Researcher: The target is a putative secreted protein from Oxalobacteraceae, possibly just one domain of it: MGWKKSLGAALLSMACVQAWATTLSVTPTPAVTTQGSTISVAVNLSDVIDLSTYQFSLSYDQRMLHFTGYTAGGFLSSGGAMTDEFYSFETPNSISFVTGIAFGGASVSGSGTLAYFTFDTVAAGYSGLTLSDVLLLNTNGGDIATTIGNSAVTVQVPTGDVPEPASWMLIGAGLVAAGALRRRRVSASAAMA

The starting minibinder is: DDEEEKEKKKAEIKKILADHARAFTRFLAFLAKKGLSLEEFQFLKSIYKEKTDLLIEEYDKIQ

Modelled complex:
């Protein structure tokens, strides 16, 4: 009875993993910062099988964020294949059709970063970081389904007359807490800081 | 009136850019699988970039 239950639970876990959809997500570092700072935004892919080509667009608020640089993340080329990874064009609020293609019928599976984008923070506020125009292709040219994990960054004005030691500690704690609070802002206790 | 027509033209150019980007990516992914060299890919990408740049220039003119 016990070993059959354990075997059944293991099979359910394996089935859940096998049925798991690929996720394309956005991660700003840091997610909360002060105007005048630089941030790095990573676009990550998890649990993909047979990835040969990717494409997406990244939208942001150009009033708050000034785009400064793009770097390929390394995941597509991590298997040793020759690749080309680029973005097609910019509009005021978008880095459009960020594209990676592996040559020679090569592919990668697993999880990793597709791209990094750097921004200067030029005004205070809240900027969404939104993925669109998403296309993932396998080695057969077939579409790979994915879920999308959008994000955001909060840019704060520099603090004026705040005591230095407490202010720096609050900023550090706020950075950690902001990630947690975004998921549960409505239901979570404010005491978690 | 004039602002509505400008926004409509901008939206039309963005649609053309998107359709072009999608078609180009699927086409080149296919060719890369069939043995398209990096050099041949860079040439085709340069043609794509030239067309994209012209469309972006048109977009920017519509102030």
């Amino acid at each position: 009875m016990g070993w059959k239950k354990s075997l059944g639970a293991a099979l359910l876990s394996m089935a859940c993993v096998q049925a798991w959809a690929t996720t394309l997500s956005v991660t700003p570092t840091p997610a909360v910062t002060t105007q005048g700072s630089t941030i790095s935004v990573a676009v990550n892919l998890s649990d993909v099988i047979d990835l040969s080509t990717y494409q997406f667009s990244l939208s942001y608020d150009q009033r708050m964020l000034h785009f400064t640089g793009y770097t390929a993340g390394g995941f597509l080329s991590s298997g040793g294949a020759m690749t080309d990874e680029f973005y097609s064009f910019e509009t005021p609020n978008s880095i459009s059709f960020v594209t990676g293609i592996a040559f020679g019928g090569a592919s990668v599976s697993g999880s990793g970063t597709l791209a990094y984008f750097t921004f200067d923070t030029v005004a205070a506020g809240y900027s969404g970081l939104t993925l669109s125009d998403v296309l993932l292709l396998n080695t057969n040219g077939g579409d790979i389904a994915t879920t999308i994990g959008n994000s955001a960054v909060t840019v704060q004005v520099p603090t004026g007359d705040v005591p230095e030691p407490a202010s720096w500690m609050l900023i550090g704690a706020g950075l950690v807490a902001a990630g947690a609070l975004r998921r549960r802002r409505v239901s979570a206790s404010a005491a978690m800081a | 009136d004039d602002e509505e027509e400008k926004e409509k033209k901008k939206a039309e150019i963005k649609k053309i850019l998107a359709d072009h980007a999608r078609a180009f990516t699927r086409f080149l992914a296919f060719l890369a699988k069939k043995g398209l060299s990096l050099e041949e890919f860079q040439f085709l990408k340069s043609i794509y970039k030239e067309k994209t740049d012209l469309l972006i220039e048109e977009y920017d003119k519509i102030q």

All structures and outcomes here come from computation, not experiment.

Researcher: Does a candidate with the binder changes A29->I and K45->Y retain, exceed or fall short of the starting design's binding?

Modeller: It is predicted to fall far short, with no reliable bound arrangement. A29, in helix 1, rests against target T53, while K45, in helix 2, forms a salt bridge with target D84 and leans on F86. Crowding or the lost charge could be responsible. The start remains the template, our best design so far.

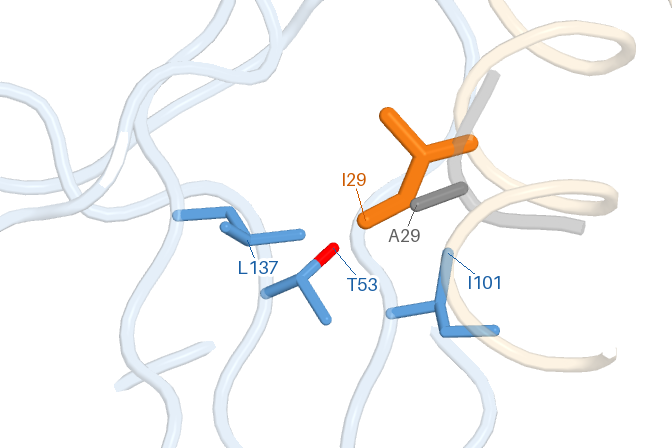
A29->I near target T53, I101 and L137, with the old side chain gray, the new one orange and target residues blue. Each close-up shows one of several predicted models, with close polar atoms joined by dashes; the text counts only contacts that most of the models share.

Researcher: Any binding benefit from L38->F with K45->P?

Modeller: None; the pair is a predicted liability. In helix 2, F38 keeps leucine's contacts with target M82 and F103 and adds D84. But P45 loses the salt bridge, and binder F41 and Q42 also let go of D84. Proline probably disturbs the helix too.

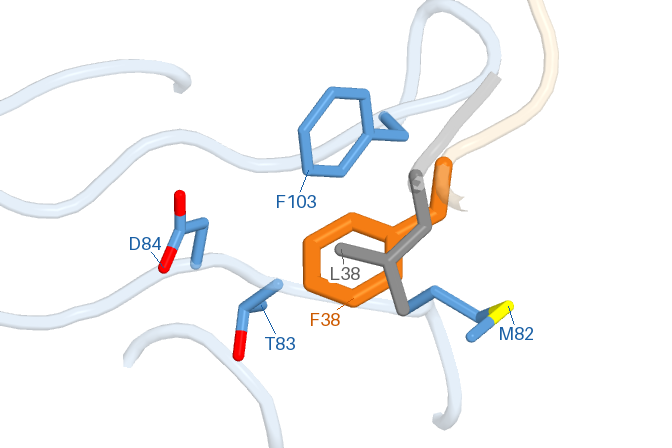
L38->F beside target M82, D84 and F103.

Researcher: Which direction does affinity move with A18->L and K45->E?

Modeller: Downward, in the prediction. L18 touches target F97, as alanine does. E45 still meets target F86 but places a negative charge beside D84, and binder Q42 loses its hydrogen bond there. Repulsion is the likely cause.

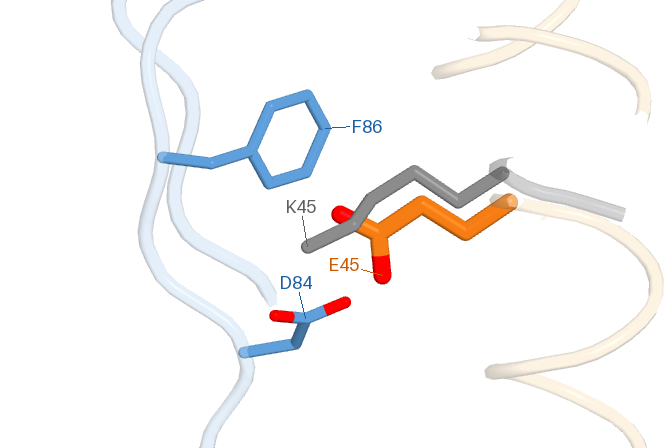
K45->E beside target D84 and F86.

Researcher: What is the expected outcome of R26->K and L36->M?

Modeller: Probably unchanged binding, so the template stays. K26 in helix 1 keeps the contact with target L135 but loses the salt bridge to D143, which may therefore be dispensable. Binder position 36, in the loop, only grazes target F103 either way.

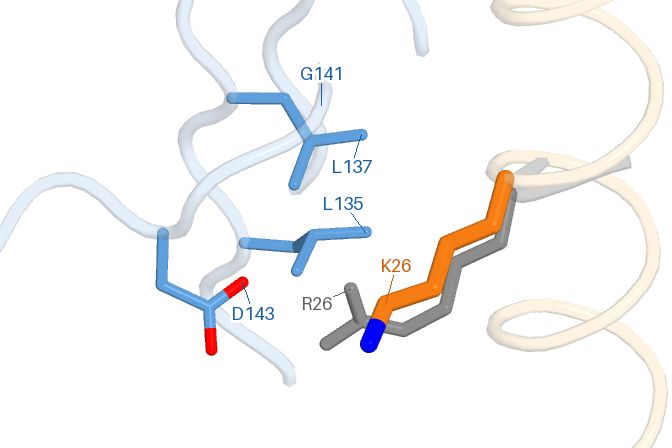
R26->K near target L135, L137 and D143.

Researcher: Would K45->E with Y48->N strengthen the binder's grip?

Modeller: No, the modelled grip weakens greatly, and the binder shifts. E45 again confronts target D84. Y48, in helix 2, lies against target S88 and hydrogen-bonds to it, whereas the shorter asparagine makes no lasting contact. Losing that support plausibly compounds the repulsion.

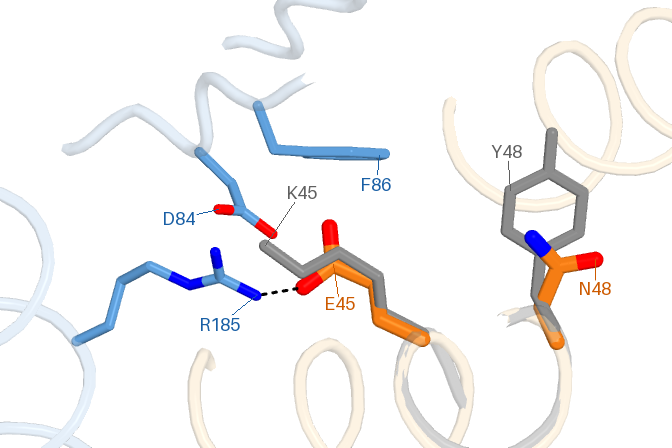
K45->E and Y48->N, with the old binder laid onto the new pose, near target D84 and F86.

Researcher: How do A29->V and K33->N compare with the template?

Modeller: They retain its predicted binding and are not adopted. V29 still sits against target T53, so a little extra bulk seems tolerable. N33 loses lysine's hydrogen bond to the backbone of target T139, at no evident cost.

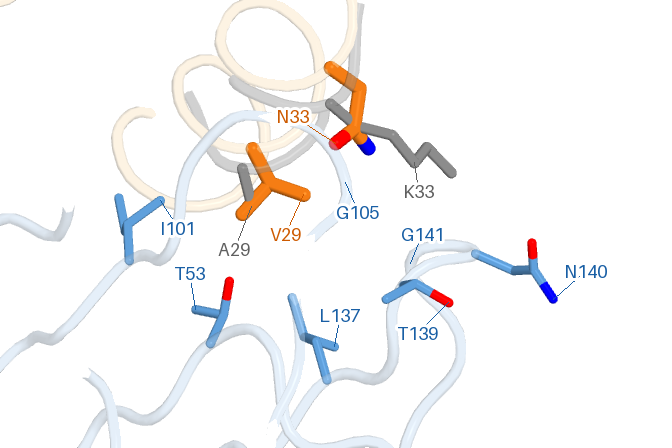
A29->V and K33->N near target T53, T139 and N140.

Researcher: Is anything gained from T25->E and A32->Q in helix 1?

Modeller: No, they are predicted to harm binding. E25 trades threonine's hydrogen bond to target Q55 for bonds to T53 and the Y54 backbone, and presses against L135 and L137. Q32 loses alanine's close fit on target F103 and its backbone bond to G104. Despite the new bonds, polar groups may suit these greasy surroundings poorly.

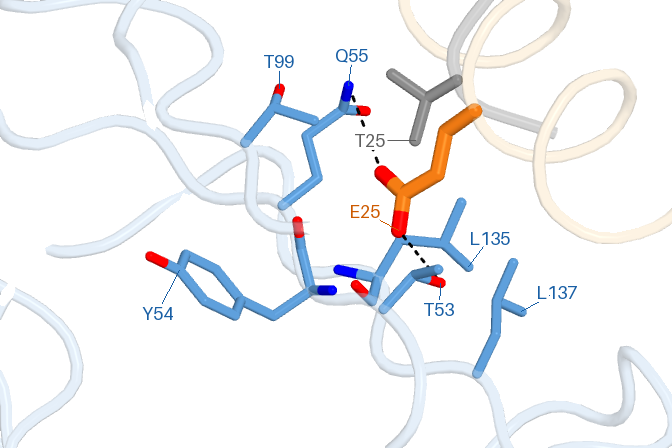
T25->E among target T53, Y54, Q55, L135 and L137.

Researcher: Where does affinity go with K14->E and F41->Y?

Modeller: Predicted affinity goes up, and this becomes the template. Position 14, in helix 1, has no steady target contact before or after. Y41, in helix 2, stays against target D84 and F103, slips off I101, and hydrogen-bonds to D84 as binder Q42 stops doing so. The added hydroxyl is a plausible explanation, though neither change appears alone.

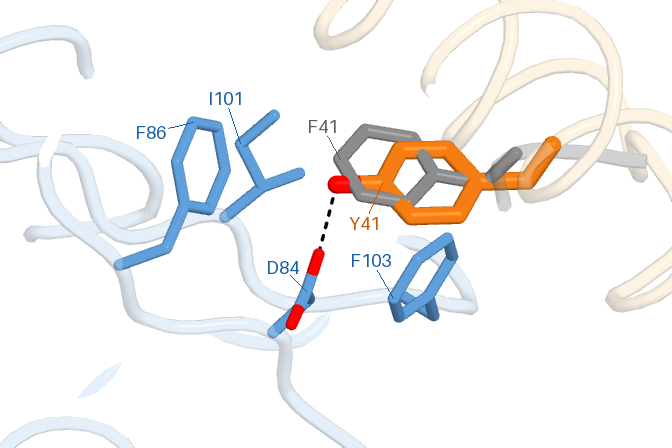
F41->Y beside target D84, I101 and F103.

Researcher: What should we expect from L17->A and A32->I?

Modeller: Probably improved binding, and both carry forward into the new template. In helix 1, the smaller A17 touches target F97 as well as F89, while I32 offers target F103 a larger nonpolar surface. Binder R22 and T25 settle against target L135, and Y41 regains I101, although R22 loses its salt bridge to D133. The helix may be seating better, through either change or both.

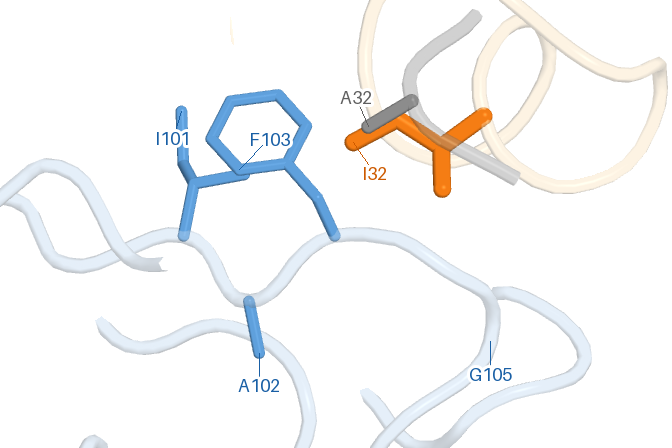
A32->I near target I101, A102 and F103.

Researcher: Would E14->Q and A18->L tighten the grip?

Modeller: No, computed binding stays roughly level, and the template stands. Position 14 only skims target T91 and F97, with glutamine also brushing S94. L18 keeps target F97 and adds D133, while binder R22 leaves L135. Leucine's apparent harmlessness here points to K45->E as the trouble in their earlier pairing.

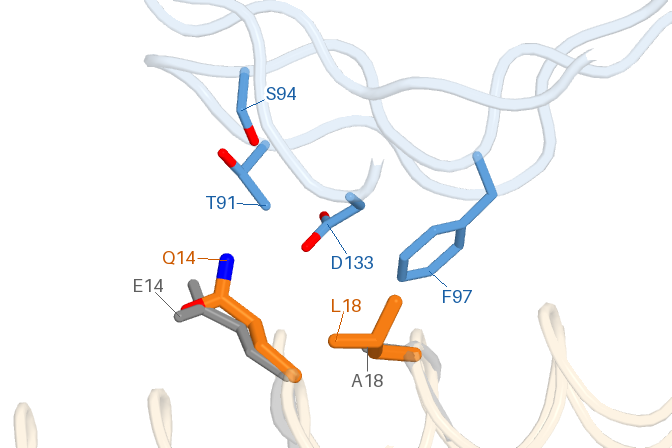
A18->L and E14->Q near target T91, F97 and D133.

Researcher: Does R26->K with K33->R exceed, match or trail the template?

Modeller: It matches it in the prediction, without replacing it. This time K26 keeps the salt bridge to target D143, touching L135 and L137 too. R33 lies against target N140 just as lysine does. Both changes preserve charge and a long side chain.

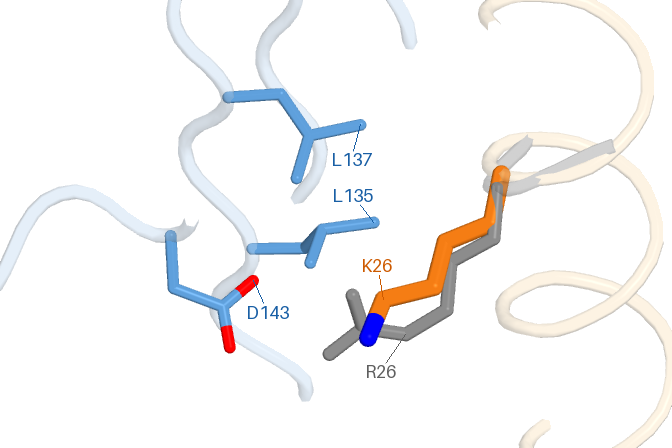
R26->K beside target L135, L137 and D143.

Researcher: Do R22->Y and R26->I bring any benefit?

Modeller: None; they are a large predicted liability. Y22 leaves target L135 and merely brushes Q55 and F97. I26 keeps target L135 but cannot pair with D143. Farther away, binder A17 loses target F97 and binder Y59 loses F89, suggesting a wider disturbance than one missing salt bridge.

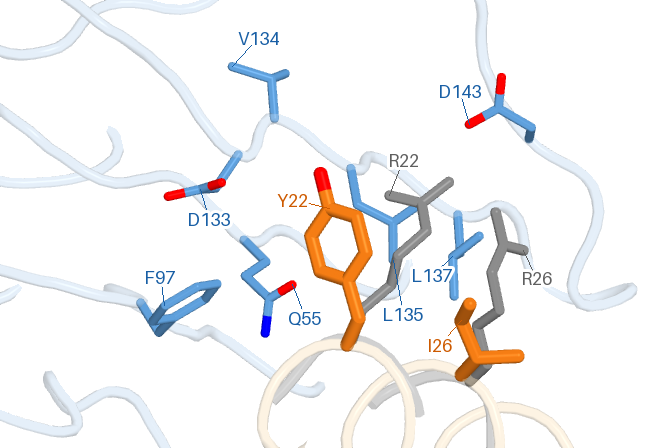
R22->Y and R26->I near target Q55, F97, L135 and D143.

Researcher: Which way do L28->Y and T52->S move affinity?

Modeller: Downward, as modelled. Y28, in helix 1, makes fuller contact with target I101 than leucine, and S52, in helix 2, keeps threonine's contact with target S88. However, binder I32 comes off target F103, and binder R22 off L135. The bulky ring may gain its contact at its neighbours' expense.

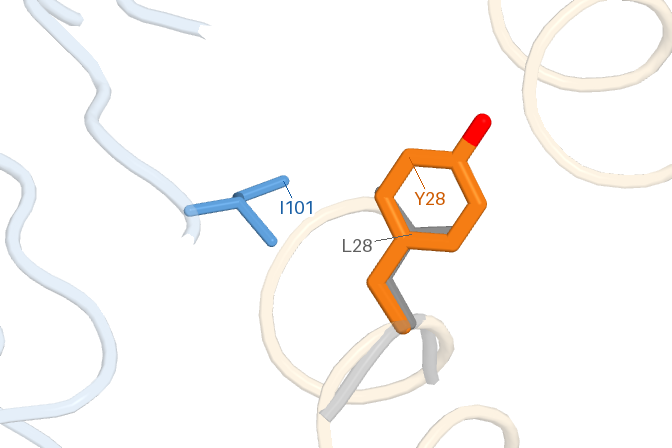
L28->Y beside target I101.

Researcher: What is the likely result of I13->Y and L55->Y?

Modeller: Probably much diminished binding. I13, in helix 1, rests on target F89, and L55, in helix 2, grazes it. Neither tyrosine holds a target contact, and binder Y59 loses F89 too. The larger rings seem not to fit around it.

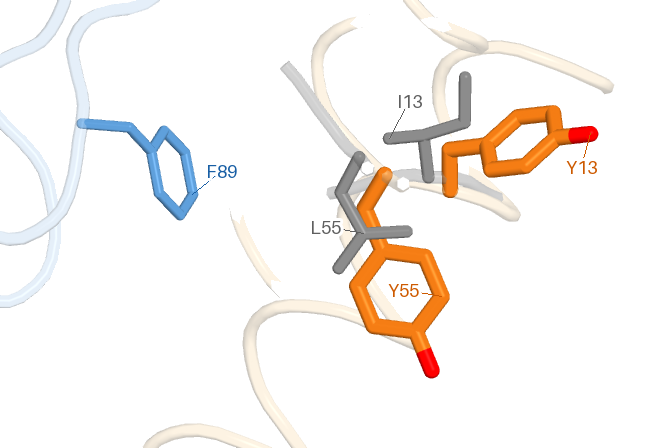
I13->Y and L55->Y near target F89.

Researcher: Would R26->M and L38->F make the binder hold more firmly?

Modeller: No, predicted binding stays about where it is, so neither is kept. M26 loses the salt bridge to target D143 and only lightly meets L135 and L137. F38 adds target F103 to its M82 contact. Either both changes are mild or they offset each other.

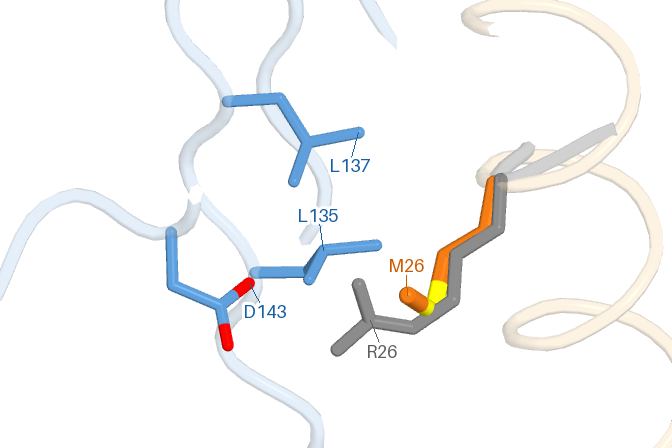
R26->M near target L135, L137 and D143.

Researcher: Do I13->F and K33->H retain, exceed or fall short of the template's binding?

Modeller: They fall far short in the prediction. H33 stays against target N140 and adds a hydrogen bond to the T139 backbone. But F13 loses target F89, as does binder Y59, and binder A17 loses F97. Since position 33 tolerates other changes, suspicion falls on position 13.

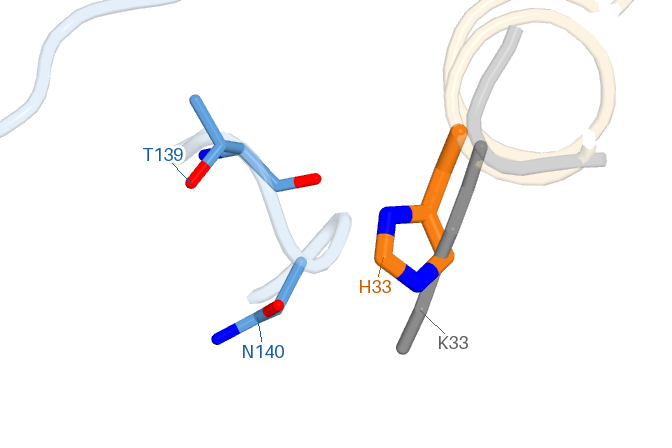
K33->H beside target T139 and N140.

Researcher: Any benefit from I13->V with A17->S?

Modeller: None; the predicted loss is large. V13 no longer reaches target F89, the more polar S17 keeps F89 but loses F97, and binder Y59 leaves both F89 and T91. Smaller and larger replacements alike lose position 13's contact, suggesting a precise fit for isoleucine, although each comes with a second change.

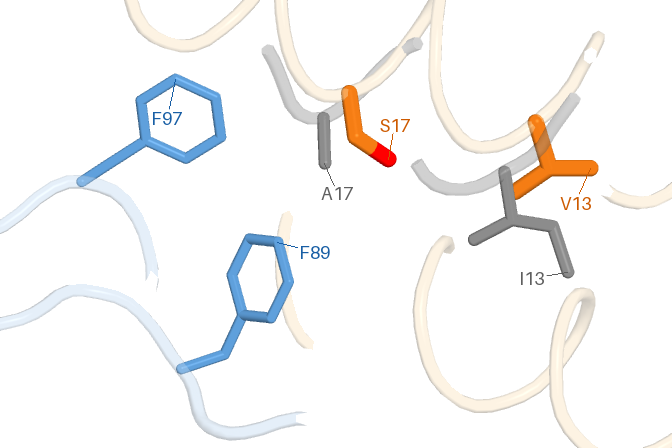
A17->S and I13->V near target F89 and F97.

Researcher: Which design is best overall?

Modeller: The template carrying K14->E, L17->A, A32->I and F41->Y. It has a confidently modelled interface and is predicted to bind far better than the start: DDEEEKEKKKAEIEKIAADHARAFTRFLAFLIKKGLSLEEYQFLKSIYKEKTDLLIEEYDKIQ

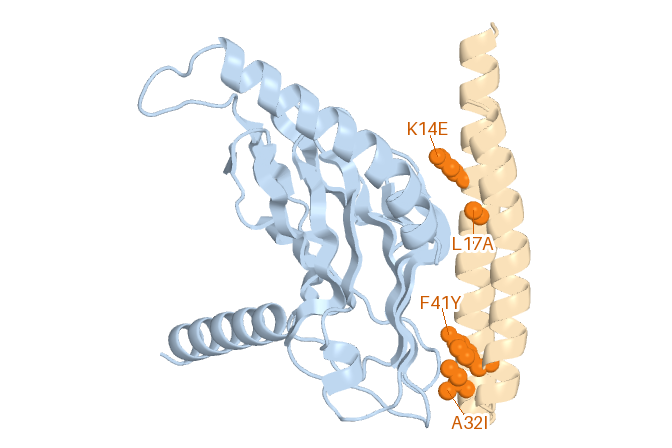
The final complex, with the target pale blue, the binder pale orange and side chains that differ from the start as orange spheres.

Researcher: What does this target want from a binder?

Modeller: The predictions favor closely fitted nonpolar side chains over its strands. Binder I13, A17, I56 and Y59 gather around target F89, while A17, A18 and A21 cover F97. At target F103, the best design uses hydrophobic I32 and aromatic Y41, and the long side chains of binder R22 and R26 lie against target L135.

The favored polar partners are a positive K45 and the hydroxyl of Y41 for target D84, Y48 for target S88, and a compact T25 for target Q55. Binder positions 18, 33 and 38 look more forgiving, and the salt bridges to target D133 and D143 appear optional.

Because the changes come in pairs, individual blame is inferred. Still, the predictions argue against replacing I13 or K45, especially with acid or proline at 45, and against shortening Y48, putting polar groups at 17 or 32, placing an acid at 25, or adding tyrosine at 22, 28 or 55.